How do you cover a protein surface where exposed aromatic and aliphatic side chains lie among charged groups and open backbone? Burying the greasy parts pays, but any polar group buried with them needs a partner. That was the problem posed by a DUF4440 domain-containing protein from Heligmosomidae, approached here with a 91-residue helical minibinder.

Target: METFYSSGNIDKLIEYYHPDAVSVDKGRNIAYGIQGIKQMYSKYFGAYGPTKFEVTDEKYQGTEDYLVLHCRCKMESKIQGAEDVRIVSIWKKHDGKWLVYHEEYSDAT

Starting binder: SKLQEALDAADDIIEEANEEEVDFDADSENLLYMYILVRAMAYLYSQGFEDSFEDFAEDIEDDAEDLAESFDGELKEKIEKLRDLARELLQ

Modelled complex:
């Protein structure tokens, strides 16, 4: 029962993504398209438990149709411990909505 | 300003989620995306990209409305405040 709500919520999360999106965990994995990204998140969402987040060092570049975001995300998971990642994401306007078109994660340390 | 109030509301949402130590799941990831959208909206406003600013504000209102249904208590109330602020920015 609870799993179905998590599945439904992951369907909402995936709506942030462009149909052709690619998500890269540098040196580890590449998730292609909606199906690949959904599978990637399904693996993460059970491994971390209670987690605190801090987003810092945001830098924006862009125009009316593309936005490039650089940031650092610090995570403190009760299960996995501390992680510190750098993120680059490209947002593209698609049918009047801003969607993640590309994202990359790398160790900030 | 209404934009600064929206930025503050987004900060309050993340602070509350962290204080409650919410699980890392689709709902909390959506909170983080919504927080990013608010900051992206502020950037677009500062650059004079009015059409893009309004598109982000619309996305934030819709996302906050939906996401508020996934939470209770203080966190829900703070998400609803952001929804209302985004709604006002579109007026």

All structures and outcomes here were computed, and none was confirmed by experiment. A script chose the mutations, and each design was built on and compared with the current lead, initially the starting binder. Mutated positions always belong to the binder.

The first design combined N to Y at position 18 with A to M at position 26, and the modelled interface deteriorated sharply. In helix 1, the tyrosine still met target K52 but lacked the asparagine's hydrogen bond to the backbone of target F53. The methionine in helix 2 added target K12 and L13, yet the intervening binder loop lost contacts, including a backbone bond to target T51. The extra bulk may have displaced that loop.

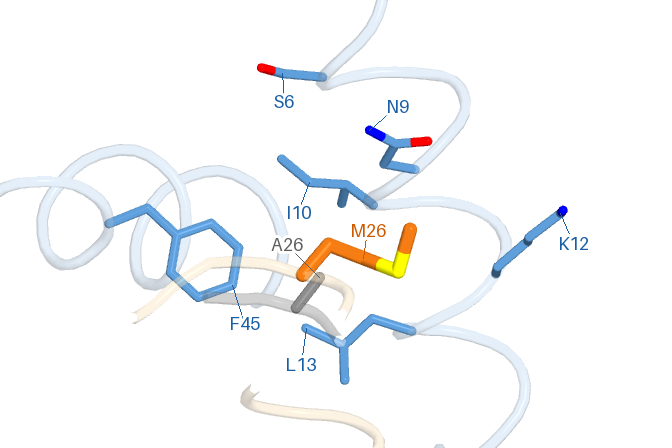
A to M at position 26 near target N9, I10, K12, L13 and F45, with the old side chain gray, the new one orange and target residues blue. Throughout, dashed lines are the polar contacts of just the one model drawn; the discussion ignores those that don't recur across predictions.

Next came D to E at position 27, D to G at position 55 and S to A at position 70, giving an expected weaker binder. The glutamate preserved a hydrogen bond to target N9, while the alanine gave up only a glancing contact there. Glycine removed a salt bridge to target K93 and could have loosened helix 3, though its effect was not isolated.

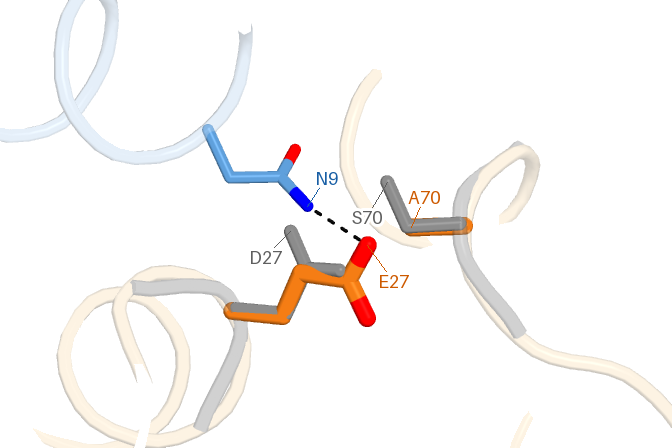
D to E at position 27 and S to A at position 70, with target N9.

With L to H at position 44 alone, the modelled interface deteriorated badly. The leucine, in helix 2, had only grazed target T63, and the variant could not be placed reliably. So small an original contact did not explain the loss.

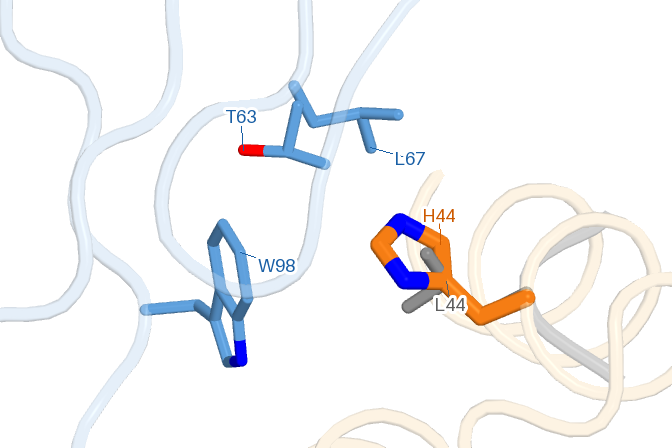
L to H at position 44, overlaid on the earlier pose, with target T63, L67 and W98.

Pairing Y to I at position 35 with R to L at position 39 produced a design expected to be a much weaker binder. The tyrosine had rested against target V55, and the arginine had formed a salt bridge with target E58. No dependable pose emerged, perhaps because helix 2 lost a ring and a charge together.

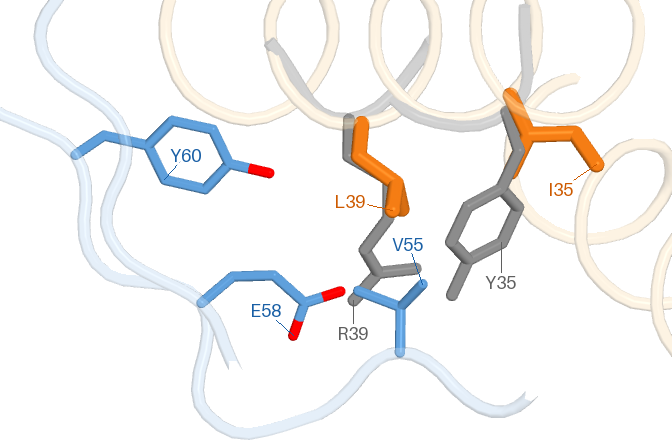
Y to I at position 35 and R to L at position 39, overlaid on the earlier pose, with target V55, E58 and Y60.

A design carrying N to S at position 18, I to L at position 36 and D to Q at position 55 left the modelled interface essentially unchanged. Serine retained the hydrogen bond to the target's F53 backbone, and leucine added target W91 to the contact with L69. Glutamine exchanged the salt bridge for contact with target G96. Gains and losses may have cancelled, and the starting binder remained the current lead.

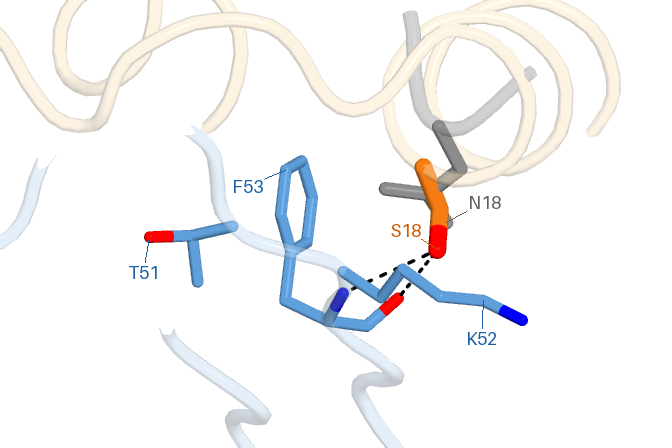
N to S at position 18 beside target T51, K52 and F53.

Changing Y to W at position 43 improved the modelled interface. The tyrosine in helix 2 had lain against target Y60 and L67; tryptophan kept both and extended to Q61 and G62. Its broader ring probably covered more of that strand, where glycine leaves the backbone accessible. This design became the current lead.

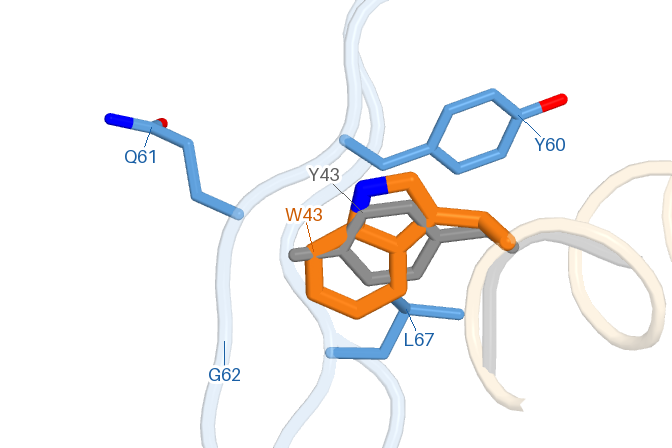
Y to W at position 43 among target Y60, Q61, G62 and L67.

After D to Y at position 55, the design was expected to be a weaker binder. In the current lead, the aspartate made a salt bridge with target K93 and a hydrogen bond to target W98. Tyrosine merely leaned on K93, and contacts faded as far away as binder N18, suggesting that the ring shifted the fit.

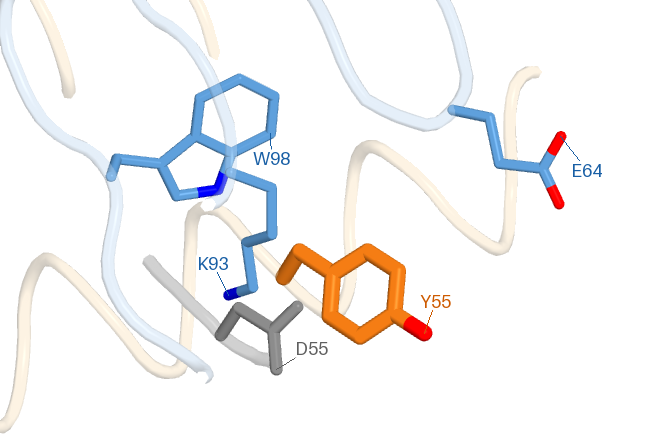
D to Y at position 55 with target E64, K93 and W98.

The modelled interface deteriorated with Y to N at position 35 plus S to N at position 70. The first mutation removed the contact with target V55, a nonpolar partner better suited to a ring than to a short amide. The second reduced a hydrogen bond with target N9 to a marginal contact. Either could have contributed.

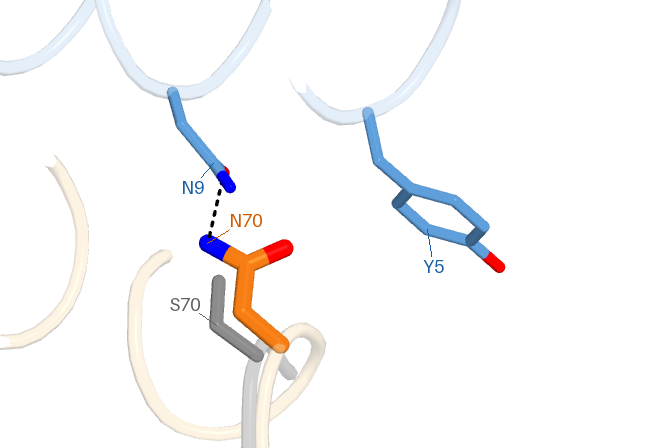
S to N at position 70 near target Y5 and N9.

I to W at position 14, together with D to Q at position 27, gave a far weaker expected binder. The isoleucine in helix 1 had only skimmed target F53, while the aspartate had hydrogen-bonded to target N9. Crowding by tryptophan was conceivable, but the predicted placement was too uncertain to tell.

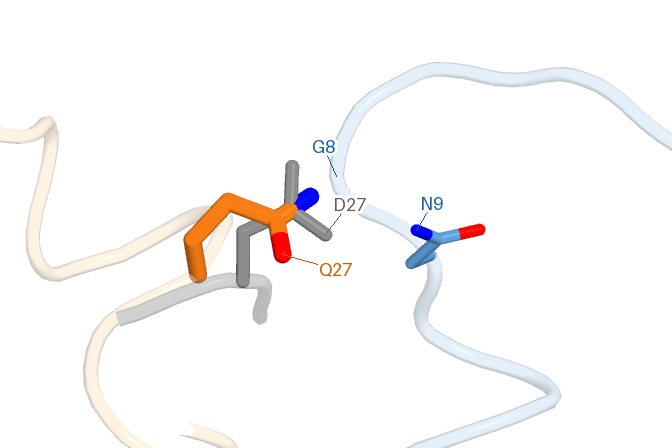
D to Q at position 27, overlaid on the earlier pose, with target G8 and N9.

When E to N at position 21 accompanied Y to S at position 35, the modelled interface deteriorated severely. The loop glutamate had paired with target K52 and K78, which a neutral amide cannot do by charge, and serine offered little to cover target V55. Without a trustworthy pose, both explanations remained tentative.

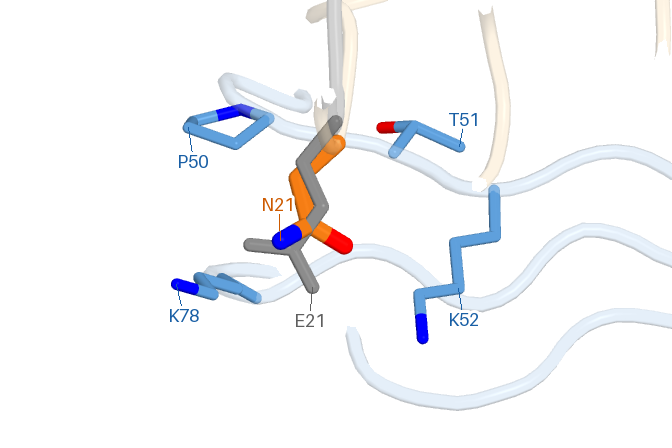
E to N at position 21, overlaid on the earlier pose, with target P50, T51, K52 and K78.

The design with F to W at position 24 and N to A at position 30 was expected to be a stronger binder. In the loop, tryptophan kept the phenylalanine's contacts with target F45, Y48, F53 and M75 and the backbone bond to G49, and also reached Y44. Alanine surrendered a hydrogen bond to the target's L13 backbone. Fuller filling of an aromatic pocket was a plausible, though unisolated, cause, and both mutations joined the current lead.

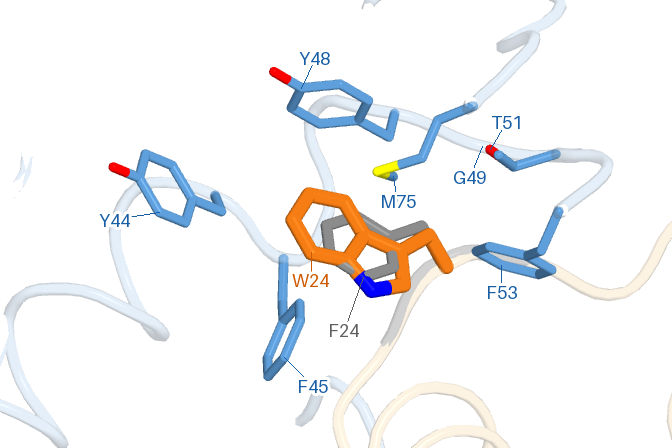
F to W at position 24 among target Y44, F45, Y48, F53 and M75.

Combining A to N at position 26, E to I at position 29 and Y to I at position 35 made the modelled interface deteriorate. Asparagine gained hydrogen bonds to the target backbone at N9 and L13 but lost G8. The isoleucine at 29 kept the glutamate's neighbours without its hydrogen bond to target Y41, and the one at 35 fell away from target V55. The new bonds apparently did not compensate.

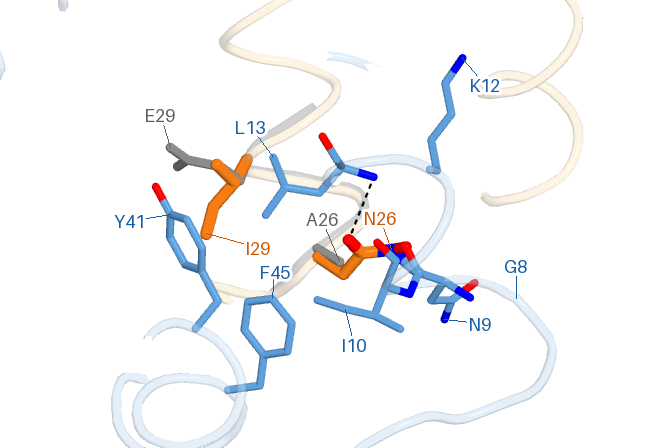
A to N at position 26 and E to I at position 29, near target N9, L13, Y41 and F45.

With Y to F at position 33 and S to A at position 52, the modelled interface improved. Both removed a hydroxyl. Phenylalanine gave up hydrogen bonds to target Y17, Y41 and E103, but stayed against Y16 and Y17 and added L13 and W91. Alanine, in helix 3, lost bonds to target E64. Those polar interactions may not have repaid the cost of shedding water. The pair was carried forward.

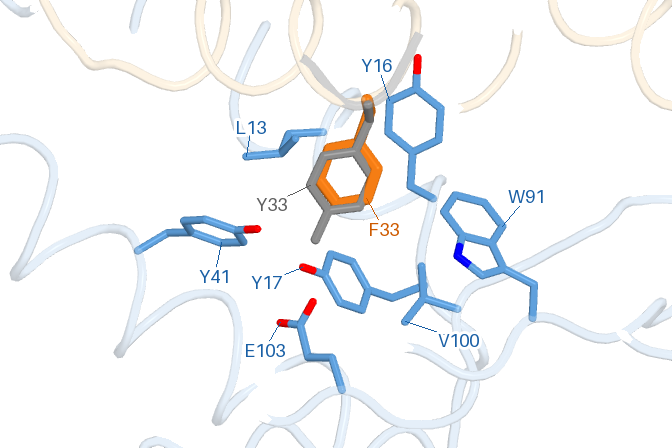
Y to F at position 33 with target L13, Y16, Y17, Y41, W91 and E103.

R to K at position 39, L to H at position 44 and D to Q at position 59 together yielded an expected stronger binder. Lysine lay against target Y60 in place of the salt bridge to E58. Histidine, where leucine had made no lasting contact, hydrogen-bonded to the target backbone at T63 and Y66 and touched L67 and W98. Glutamine kept target K97 and gained a bond to the W98 backbone. Since the same histidine had fared badly alone in the starting binder, its effect seemingly depended on the surrounding sequence. All three entered the current lead.

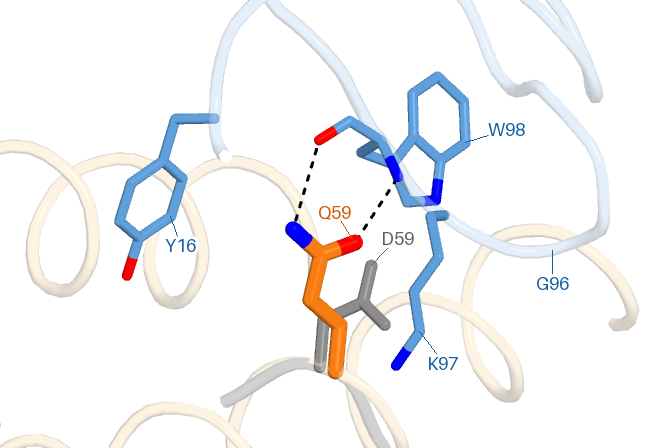
D to Q at position 59 near target Y16, G96, K97 and W98.

I to V at position 14, D to Y at position 25 and F to I at position 33 led to an expected weaker binder. Valine settled against target F53. The new loop tyrosine left target S7 for Y41, Y44 and Y48, while binder W24 lost target Y44 and F45, so the rings may have competed. Isoleucine retained only target Y16 from the phenylalanine's hydrophobic cluster.

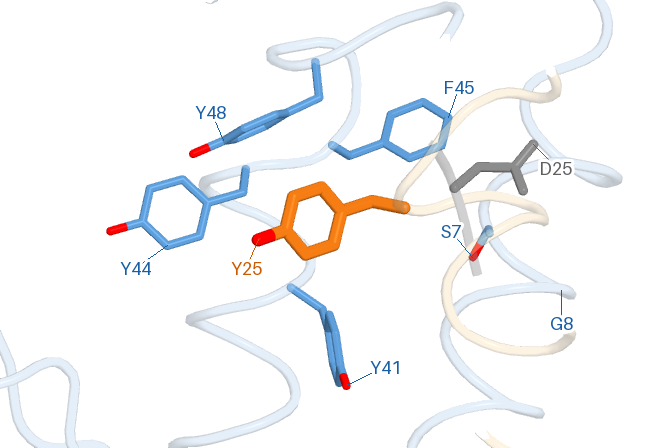
D to Y at position 25 with target S7, Y41, Y44, F45 and Y48.

Following N to L at position 18 and D to N at position 27, the modelled interface deteriorated. Leucine, like tyrosine earlier, stayed beside target K52 without the hydrogen bond to the F53 backbone that serine had preserved. The asparagine at 27 lost target G8 and only brushed N9, so it may have shared the responsibility.

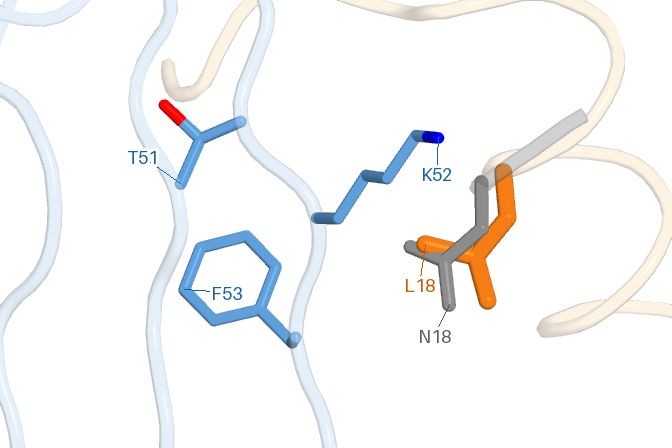
N to L at position 18 beside target T51, K52 and F53.

D to S at position 55 made no appreciable difference to the modelled interface, and the current lead stayed. Serine replaced the salt bridge to target K93 with a hydrogen bond to target W98. Alongside the glycine, glutamine and tyrosine designs, this suggested that a modestly sized polar side chain mattered more than the charge.

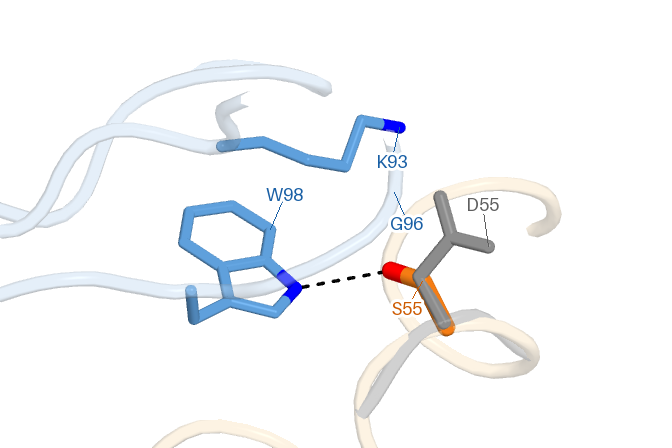
D to S at position 55 with target K93, G96 and W98.

Mutating W to M at position 43 left a design expected to be a much weaker binder. Methionine reached target Y60 but not Q61 or G62, and binder I36 lost target L69 and W91. A flexible chain presumably could not seat helix 2 as the flat ring had.

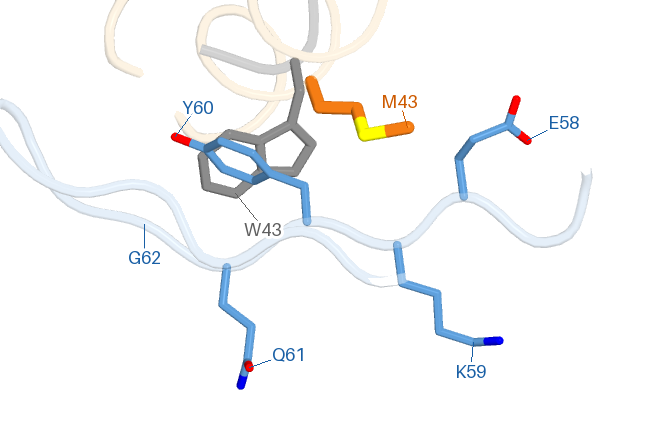
W to M at position 43 near target Y60, Q61 and G62.

The best design overall was the one completed by the mutations at positions 39, 44 and 59, and it also carried W24, A30, F33, W43 and A52. Its modelled interface was confidently placed and greatly improved over the start.

Best binder: SKLQEALDAADDIIEEANEEEVDWDADSEALLFMYILVKAMAWHYSQGFEDAFEDFAEQIEDDAEDLAESFDGELKEKIEKLRDLARELLQ

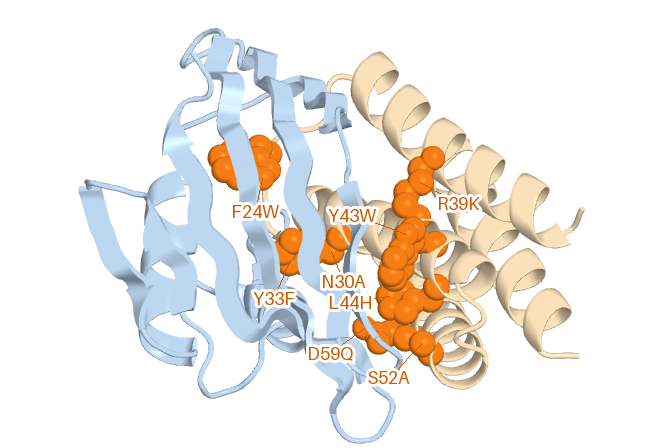
The whole complex, with the target pale blue, the binder pale orange and side chains differing from the start as orange spheres.

The predictions favored broad aromatic coverage, most clearly tryptophan at binder position 43 over target Y60 to G62, which was tested in isolation. Combined mutations also supported tryptophan at 24 in the pocket around target F45 and F53, and phenylalanine at 33 against target Y16, Y17 and W91. Every design that replaced binder Y35, beside target V55, did worse, although each carried other mutations.

Around those rings, the predictions favored polar side chains able to reach the target backbone: binder N18 to F53, Q59 to W98 and, in the right sequence context, H44 to T63 and Y66. Binder E21 near the target lysines and E29 at target Y41 persisted in the best design, whereas the salt bridges from positions 39 and 55 appeared replaceable. The choices to avoid, on these predictions, were a nonaromatic residue at 33, 35 or 43, tyrosine at 55 and, less certainly, a large hydrophobic residue at 18 or anything bigger than alanine at 26.